Interviewer: A methionine at the very tip of the target chain rests against the nanobody's framework. The target is a helix-turn-helix domain-containing protein from Hyphomicrobiales, possibly just one domain of it.

Target sequence: MTIDIDDMLGMAPAKKRRKARSSRGPLHDLLTQALPDFMHARDGVCDLDRLAEKLDMTRQGVYKWFKPGRANRIPAKQVEEIVKLSANQRKRGREFVPATREDFWQFLS

Starting nanobody: EVQLLESGGGLVQAGDSLRLSCAASGRTFSIYVLGWFRQAPGKEREFVAAISRSGGDTYYADSVKGRFTISRDNAKNTVYLQMNSLKPEDTAIYYCAAGVLITSPSGRLLIRFDYWGQGTQVTVSS

Co-folded model of the target and the binder:
Amino acid sequence: MTIDIDDMLGMAPAKKRRKARSSRGPLHDLLTQALPDFMHARDGVCDLDRLAEKLDMTRQGVYKWFKPGRANRIPAKQVEEIVKLSANQRKRGREFVPATREDFWQFLS
Amino acid sequence: EVQLLESGGGLVQAGDSLRLSCAASGRTFSIYVLGWFRQAPGKEREFVAAISRSGGDTYYADSVKGRFTISRDNAKNTVYLQMNSLKPEDTAIYYCAAGVLITSPSGRLLIRFDYWGQGTQVTVSS
Repeated sequence: MTIDIDDMLGMAPAKKRRKARSSRGPLHDLLTQALPDFMHARDGVCDLDRLAEKLDMTRQGVYKWFKPGRANRIPAKQVEEIVKLSANQRKRGREFVPATREDFWQFLS
Repeated sequence: EVQLLESGGGLVQAGDSLRLSCAASGRTFSIYVLGWFRQAPGKEREFVAAISRSGGDTYYADSVKGRFTISRDNAKNTVYLQMNSLKPEDTAIYYCAAGVLITSPSGRLLIRFDYWGQGTQVTVSS
């Protein structure tokens, strides 16, 4: 279920969004919030293929972070790059907060 | 998976106050926007309140503004809904939810709630 915050503030409502892909877990949910420039237009989740290209990694290299279930893990080197990317996002909402290393604490491999 | 468990519901009289709690499992609590929804019998689930990851921003449905207060304690993995000046129309099952803040391509702020609790009943009698 999606809530349009701007609609609650009396702004014109946006059209409904469709979900084509689901989240791969909490690490993916964090990346979705940290990297709005990399959000898949239809899916509302971080586009991992585009992220892999930006990080100069193979698709397999990025998808390894998302083991089935609750075992999302990411190397510290890649966290550093993502923190830099988050600080430079262009498609920020007014309540966007860039990600920090501390946000990734529980996901370090 | 995020697991959410509501508590604190009950039967109260109009004008009373009640505080709902929602506990989350694991250490992923701090990465989510949290919210409360409610569903009265025969009605669709409606938004009540939401709170940002840090707790710095809150959002309320017009029907509860000034009466309800959402808050969170990330150290305890808990979100609260303080409900004051309760009315019979507040009678519903209250659901805790966790989600993500998204900025749409047109720049609108959206919260997508993907994780839900089982609900706790609040009944307000005249």

Numbering runs sequentially along each chain, with no antibody scheme. How do the two meet?

Designer: All structures and binding outcomes here are computed estimates, and none has been measured. The binder's CDR3 pairs backbone to backbone with the target's N-terminal stretch at Met1, Ile3 and Ile5. CDR1 lies over the target's Pro26 and Asp29, while CDR2 reaches its Glu95 and Asp103. Each round is compared with the reference, the best design so far.

Interviewer: What does Tyr59→Met do in the binder's CDR2?

Designer: It ranks lower. The tyrosine packs against the target's Ile5, Met8 and Glu95, and hydrogen-bonds to that glutamate. Methionine has neither ring nor hydroxyl, so either loss could matter. The variant has no reliable pose to examine.

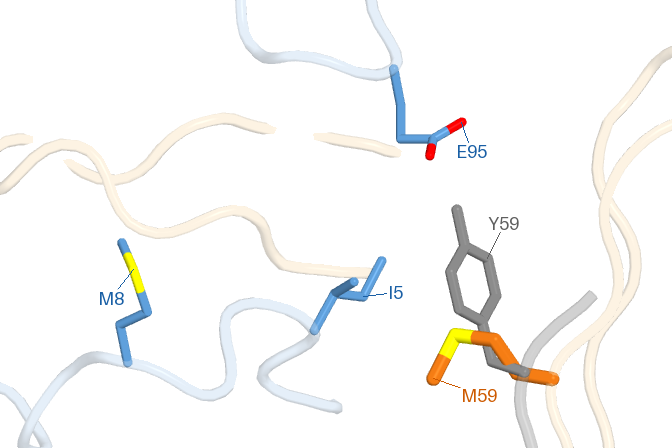
Tyr59→Met near the target's Ile5, Met8 and Glu95, with the old side chain gray, the new one orange and target residues blue. Here and below, any dashes link polar atoms that lie close in one sampled model; the text counts only contacts that most of the models share.

Interviewer: And Leu109→Tyr, in CDR3?

Designer: Predicted affinity is lower. Leucine pairs its backbone with the target's Ile5 and nestles between that residue and the Gly93 to Glu95 loop. The variant cannot be placed with confidence, but an aromatic ring may be too bulky there.

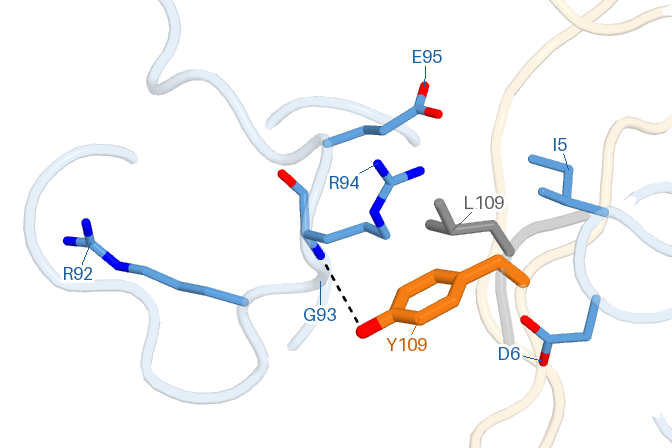
Leu109→Tyr beside the target's Ile5, Asp6 and Arg92 to Glu95.

Interviewer: Next door, how does Arg108→Ser fare?

Designer: It ranks about level. Arginine forms a salt bridge with the target's Asp4 and leans on Asp6, whereas serine only grazes Asp6. The bridge appears to add little, perhaps because water competes for those charges.

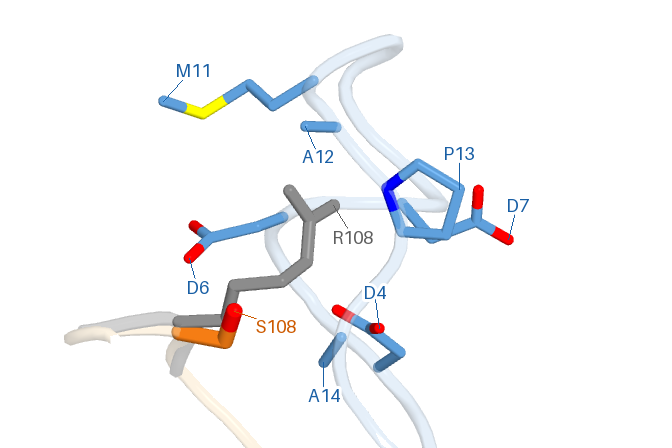
Arg108→Ser near the target's Asp4, Asp6 and Asp7.

Interviewer: What about Thr103→Gly together with Arg108→Lys?

Designer: The ranking hardly moves. Lysine keeps the bridge to the target's Asp4. Glycine gives up threonine's packing on the target's Gly93 and just brushes Met39. Elsewhere, the binder's Ile102 leaves the target's Gly44, and Leu109 drops a backbone hydrogen bond to Asp6. The pair is tolerated but not kept.

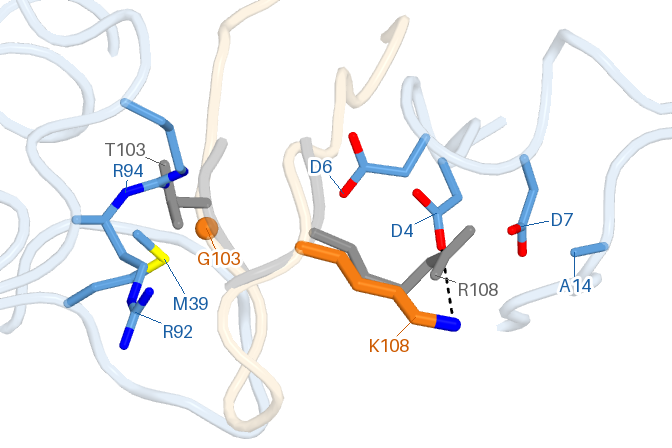
Thr103→Gly and Arg108→Lys with the target's Asp4, Asp6, Met39 and Arg94.

Interviewer: Still in CDR3, what comes of Ile111→Lys?

Designer: It ranks higher and becomes the reference. Both residues pair their backbone with the target's Ile3. Isoleucine packs on Ile5, while lysine reaches the target's Glu95 to form a salt bridge. That charge match plausibly outweighs some contacts lost at the binder's Ile102 and Leu109.

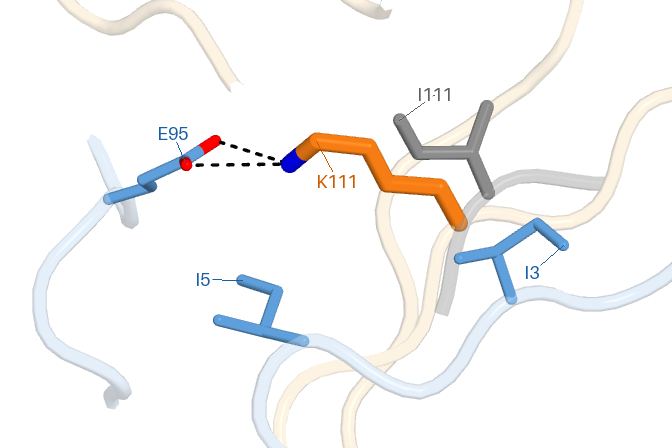
Ile111→Lys among the target's Ile3, Ile5 and Glu95.

Interviewer: Over in CDR1, what does Ser30→Asp do?

Designer: Predicted affinity is essentially unchanged. Serine and aspartate both only skim the target's Gln106, so the new charge has no close partner. The binder's Leu109 regains its hydrogen bond to the target's Asp6, without evident benefit.

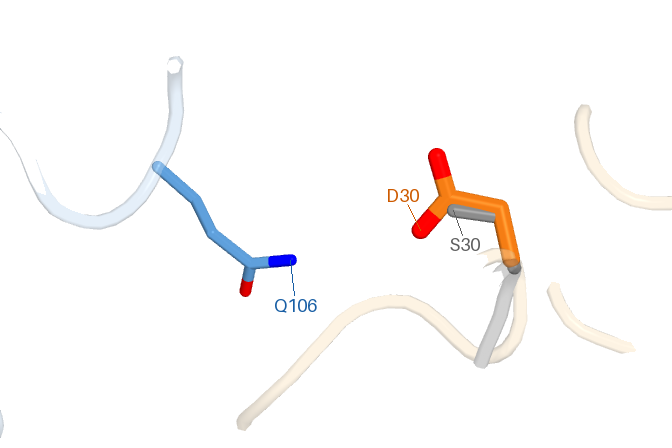
Ser30→Asp next to the target's Gln106.

Interviewer: And Arg53→Met, in CDR2?

Designer: That is far inferior by the score. Arginine makes a salt bridge with the target's Asp103. Methionine is long but uncharged, and makes only a glancing contact with Gln33. This bridge seems to matter much more than the one from the binder's Arg108.

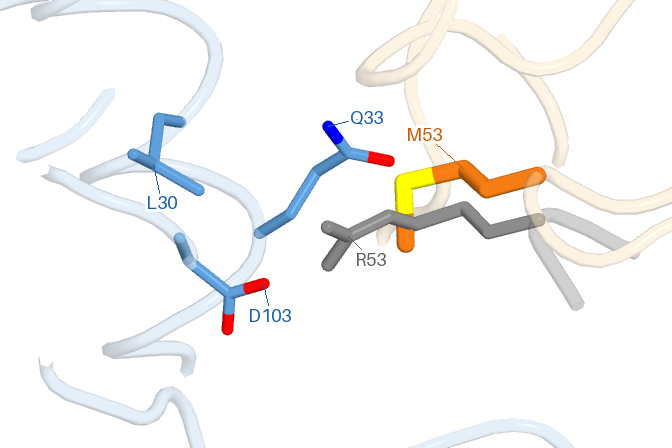
Arg53→Met with the target's Leu30, Gln33 and Asp103.

Interviewer: How does Tyr32→Arg turn out in CDR1?

Designer: It ranks much worse. Tyrosine both rests on the target's Asp29 and hydrogen-bonds to it. Arginine might seem a natural partner for aspartate, yet no dependable pose emerges. The ring's shape may be something a flexible, charged chain cannot replace.

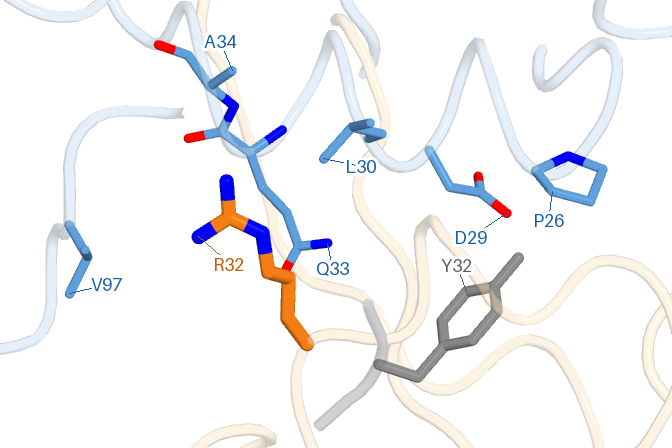
Tyr32→Arg, overlaid on the reference pose, near the target's Pro26, Asp29 and Gln33.

Interviewer: What happens with Ser30→Asn?

Designer: It ties, more or less, with the reference. Asparagine stays at the fringe of the target's Gln106, just as serine and aspartate do. This position looks too peripheral to distinguish small polar residues.

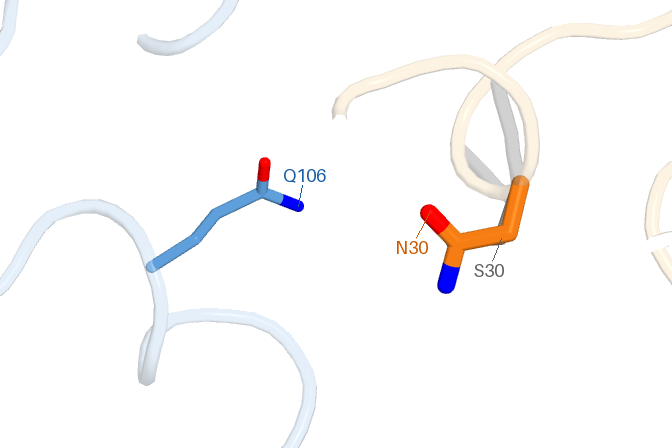
Ser30→Asn beside the target's Gln106.

Interviewer: And Arg108→Gln?

Designer: Again the ranking is about the same. Glutamine trades arginine's salt bridge and packing with the target's Asp4 for a faint touch, and a few packing contacts shift elsewhere. As with serine, removing the charge has little predicted cost.

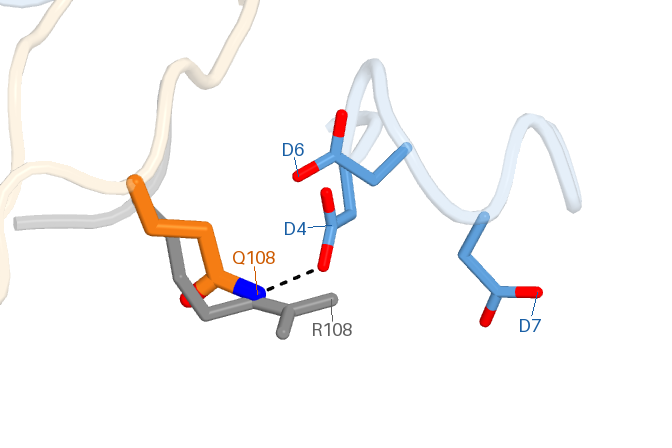
Arg108→Gln with the target's Asp4, Asp6 and Asp7.

Interviewer: What does Ile31→His do in CDR1?

Designer: Predicted affinity is far lower. Isoleucine sits on the target's Pro26 and Leu30, with its backbone hydrogen-bonded to Gln33. A flat, polar imidazole probably suits that hydrophobic patch poorly, though the variant's pose is too uncertain to confirm it.

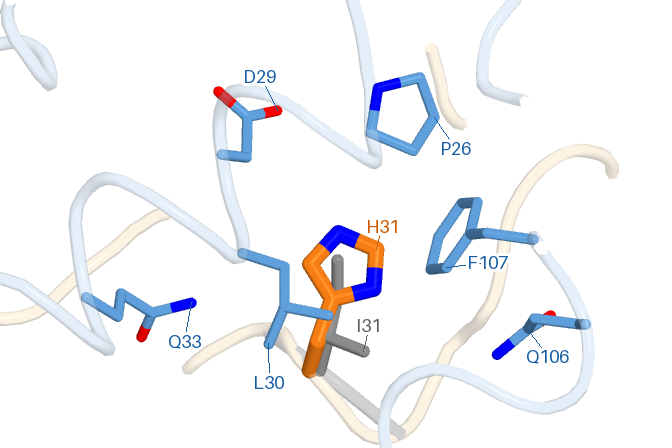
Ile31→His, overlaid on the reference pose, by the target's Pro26, Leu30 and Gln33.

Interviewer: How about Val100→Gln, in CDR3?

Designer: It also ranks far lower. Valine packs against the target's Asp29 and Gln33, and the glutamine variant has no trustworthy pose. Polar neighbors need not call for a polar residue: a branched hydrocarbon may fit better against their nonpolar portions.

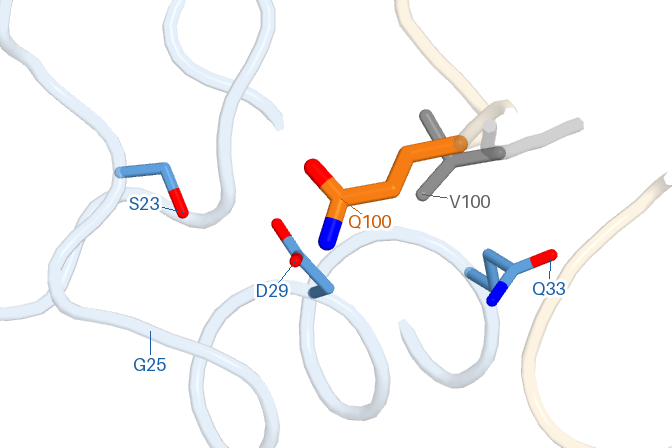
Val100→Gln, overlaid on the reference pose, near the target's Asp29 and Gln33.

Interviewer: What of Thr28→Trp combined with Val100→Ile?

Designer: The pair is superior by the score, and both substitutions join the reference. In CDR1, tryptophan packs on the target's Pro26 and Phe107 as threonine does, offering a broader surface, though the position's backbone hydrogen bond to Gln106 goes. Isoleucine keeps valine's contact with the target's Gln33 and packs on Thr32 in place of Asp29. Elsewhere, the binder's Asp57 and Tyr59 stop packing on the target's Glu95, while Leu109 resumes doing so. Fuller hydrophobic packing could explain the gain, but neither substitution can be credited alone.

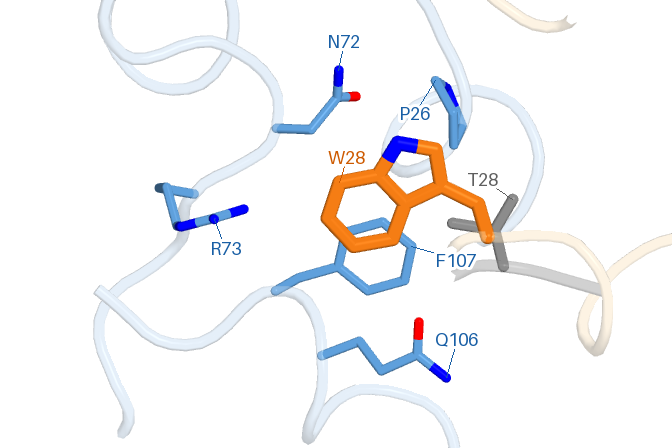
Thr28→Trp with the target's Pro26, Gln106 and Phe107.

Interviewer: On that reference, what does Arg53→Ala do?

Designer: It ranks worse. The salt bridge to the target's Asp103 disappears, and alanine makes no lasting contact. The binder's Thr103 picks up packing on the target's Lys91, which apparently does not compensate.

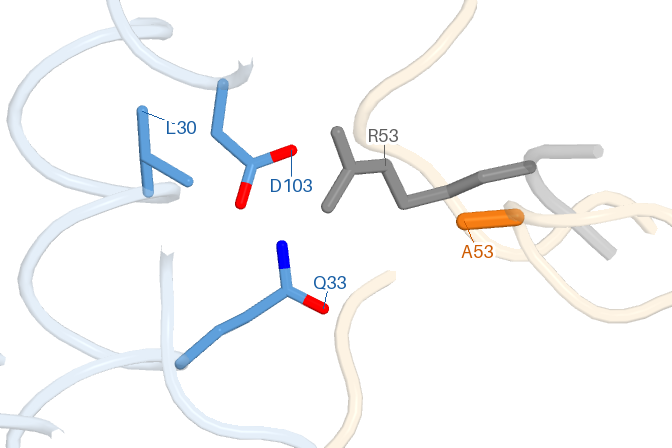
Arg53→Ala near the target's Leu30, Gln33 and Asp103.

Interviewer: And Lys111→Ile, restoring the original residue?

Designer: That is inferior by the score, so lysine stays. Here the contacts don't explain it: both residues pair with the target's Ile3 and pack on Ile3 and Ile5, and this reference lacks the Glu95 salt bridge. Attraction to that glutamate may still help, but the preference for lysine is firmer than the explanation.

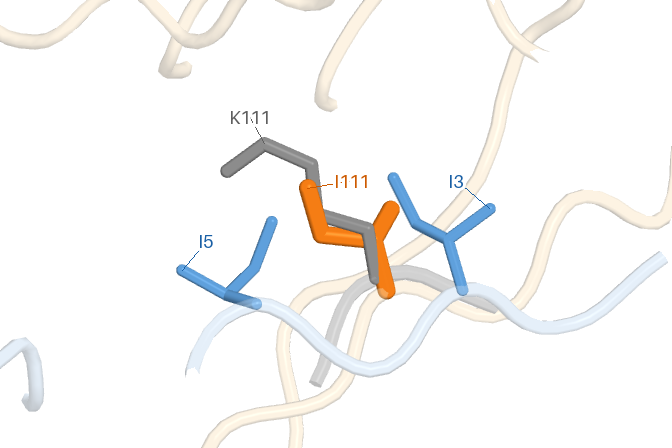
Lys111→Ile against the target's Ile3 and Ile5.

Interviewer: Where does Arg53→Gly land?

Designer: It ranks lower. Glycine has no side chain to reach the target's Asp103, and the pose shifts, with the binder's Ile31 losing its contacts with the target's Leu30 and Gln33. Methionine, alanine and glycine all lack the salt bridge, which makes it the likeliest common cause.

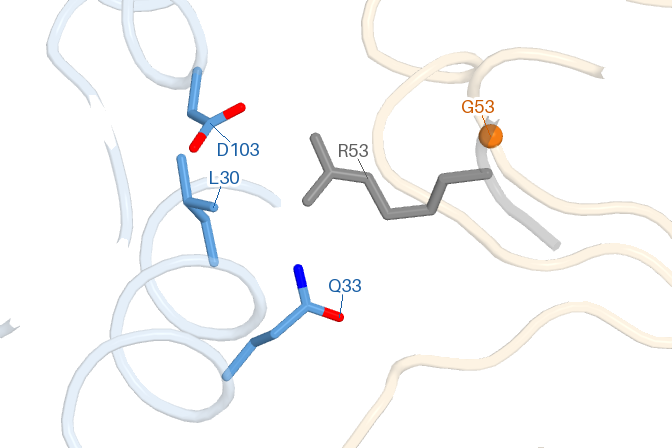
Arg53→Gly with the target's Leu30, Gln33 and Asp103.

Interviewer: What does Leu109→Thr do?

Designer: Predicted affinity is higher, and this becomes the reference. Threonine keeps leucine's backbone pairing and packing with the target's Ile5. It packs on Arg94 instead of Glu95, hydrogen-bonds to Arg94's backbone, and restores the backbone bond to Asp6. The binder's Asp57 and Tyr59 also settle back against the target's Glu95. Given the tyrosine result, this spot seems to suit a compact side chain whose hydroxyl can reach the neighboring backbone.

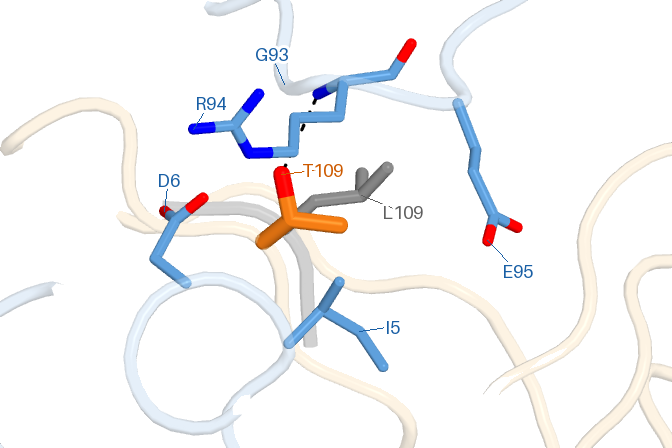
Leu109→Thr between the target's Ile5, Asp6, Arg94 and Glu95.

Interviewer: And Ser106→Asp, in CDR3?

Designer: The ranking stays roughly where it is. Neither serine nor aspartate has a persistent contact with the target, so the added charge probably faces solvent.

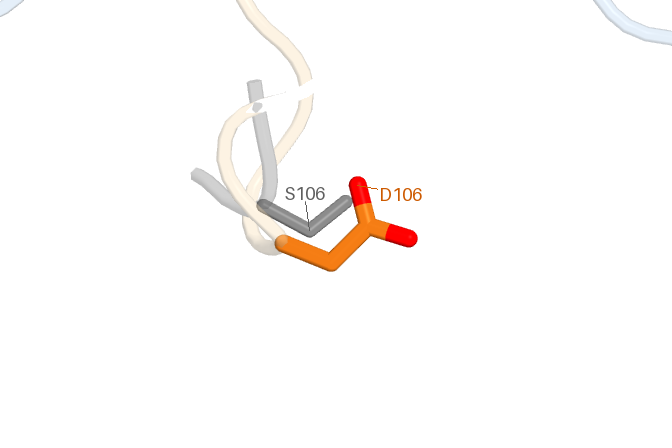
Ser106→Asp, with no target residue close enough to draw.

Interviewer: What about Ser106→Asp together with Asp114→Ser?

Designer: Predicted affinity is much the same, and neither is adopted. Both positions stay out of regular contact with the target, before and after. The binder's Asp114 lies near the like-charged Asp29 of the target in the starting design, but not in this reference, so there may be no repulsion left to relieve.

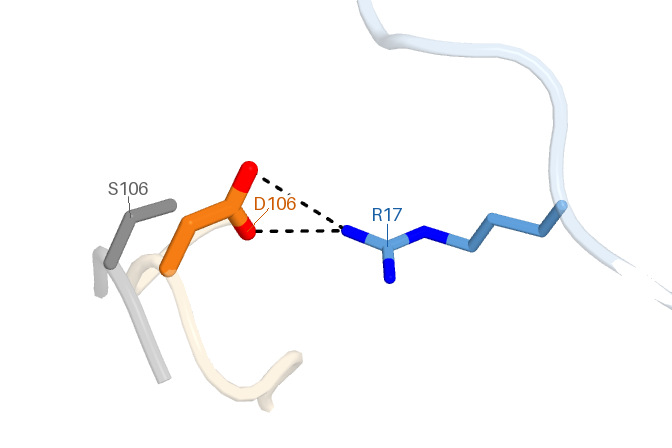
Ser106→Asp with the target's Arg17.

Interviewer: Which design is best overall?

Designer: The one carrying Thr28→Trp, Val100→Ile, Leu109→Thr and Ile111→Lys. It ranks far higher than the start, and its interface is predicted with confidence, including the salt bridge from Lys111 to the target's Glu95.

Final nanobody: EVQLLESGGGLVQAGDSLRLSCAASGRWFSIYVLGWFRQAPGKEREFVAAISRSGGDTYYADSVKGRFTISRDNAKNTVYLQMNSLKPEDTAIYYCAAGILITSPSGRTLKRFDYWGQGTQVTVSS

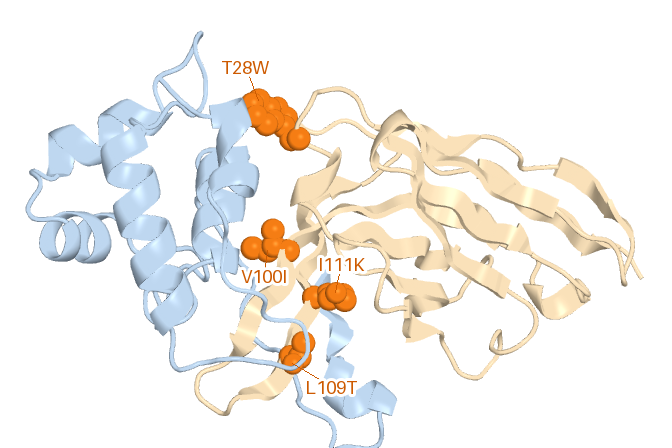
The final complex, with the target pale blue, the binder pale orange and side chains that differ from the start as orange spheres.

Interviewer: So what does this target want from a binder?

Designer: The modelled interface rests on CDR3 positions 109, 111 and 113 pairing with the target's N-terminal backbone, while the binder's Phe37, Arg45, Phe47 and Trp116 cover the target's Met1, Ile3 and Met8. Those framework residues go untested.

The predictions favor a small hydroxyl-bearing residue at binder position 109 for the target's Arg94 backbone, lysine at 111 near Glu95, and arginine at 53 for Asp103. They favor tyrosines at 32 and 59, which both pack and hydrogen-bond, against the target's Asp29 and Glu95 respectively. Along the target's surface from Pro26 to Gln33, they prefer hydrophobic side chains: isoleucine at binder position 31, and tryptophan at 28 together with isoleucine at 100.

Binder positions 30, 106 and 108 tolerate the substitutions tried, as do 103 and 114 within pairs. The predictions argue against a bulky ring at 109, polar replacements at 31 or 100, swapping out either tyrosine, and removing the positive charge at 53.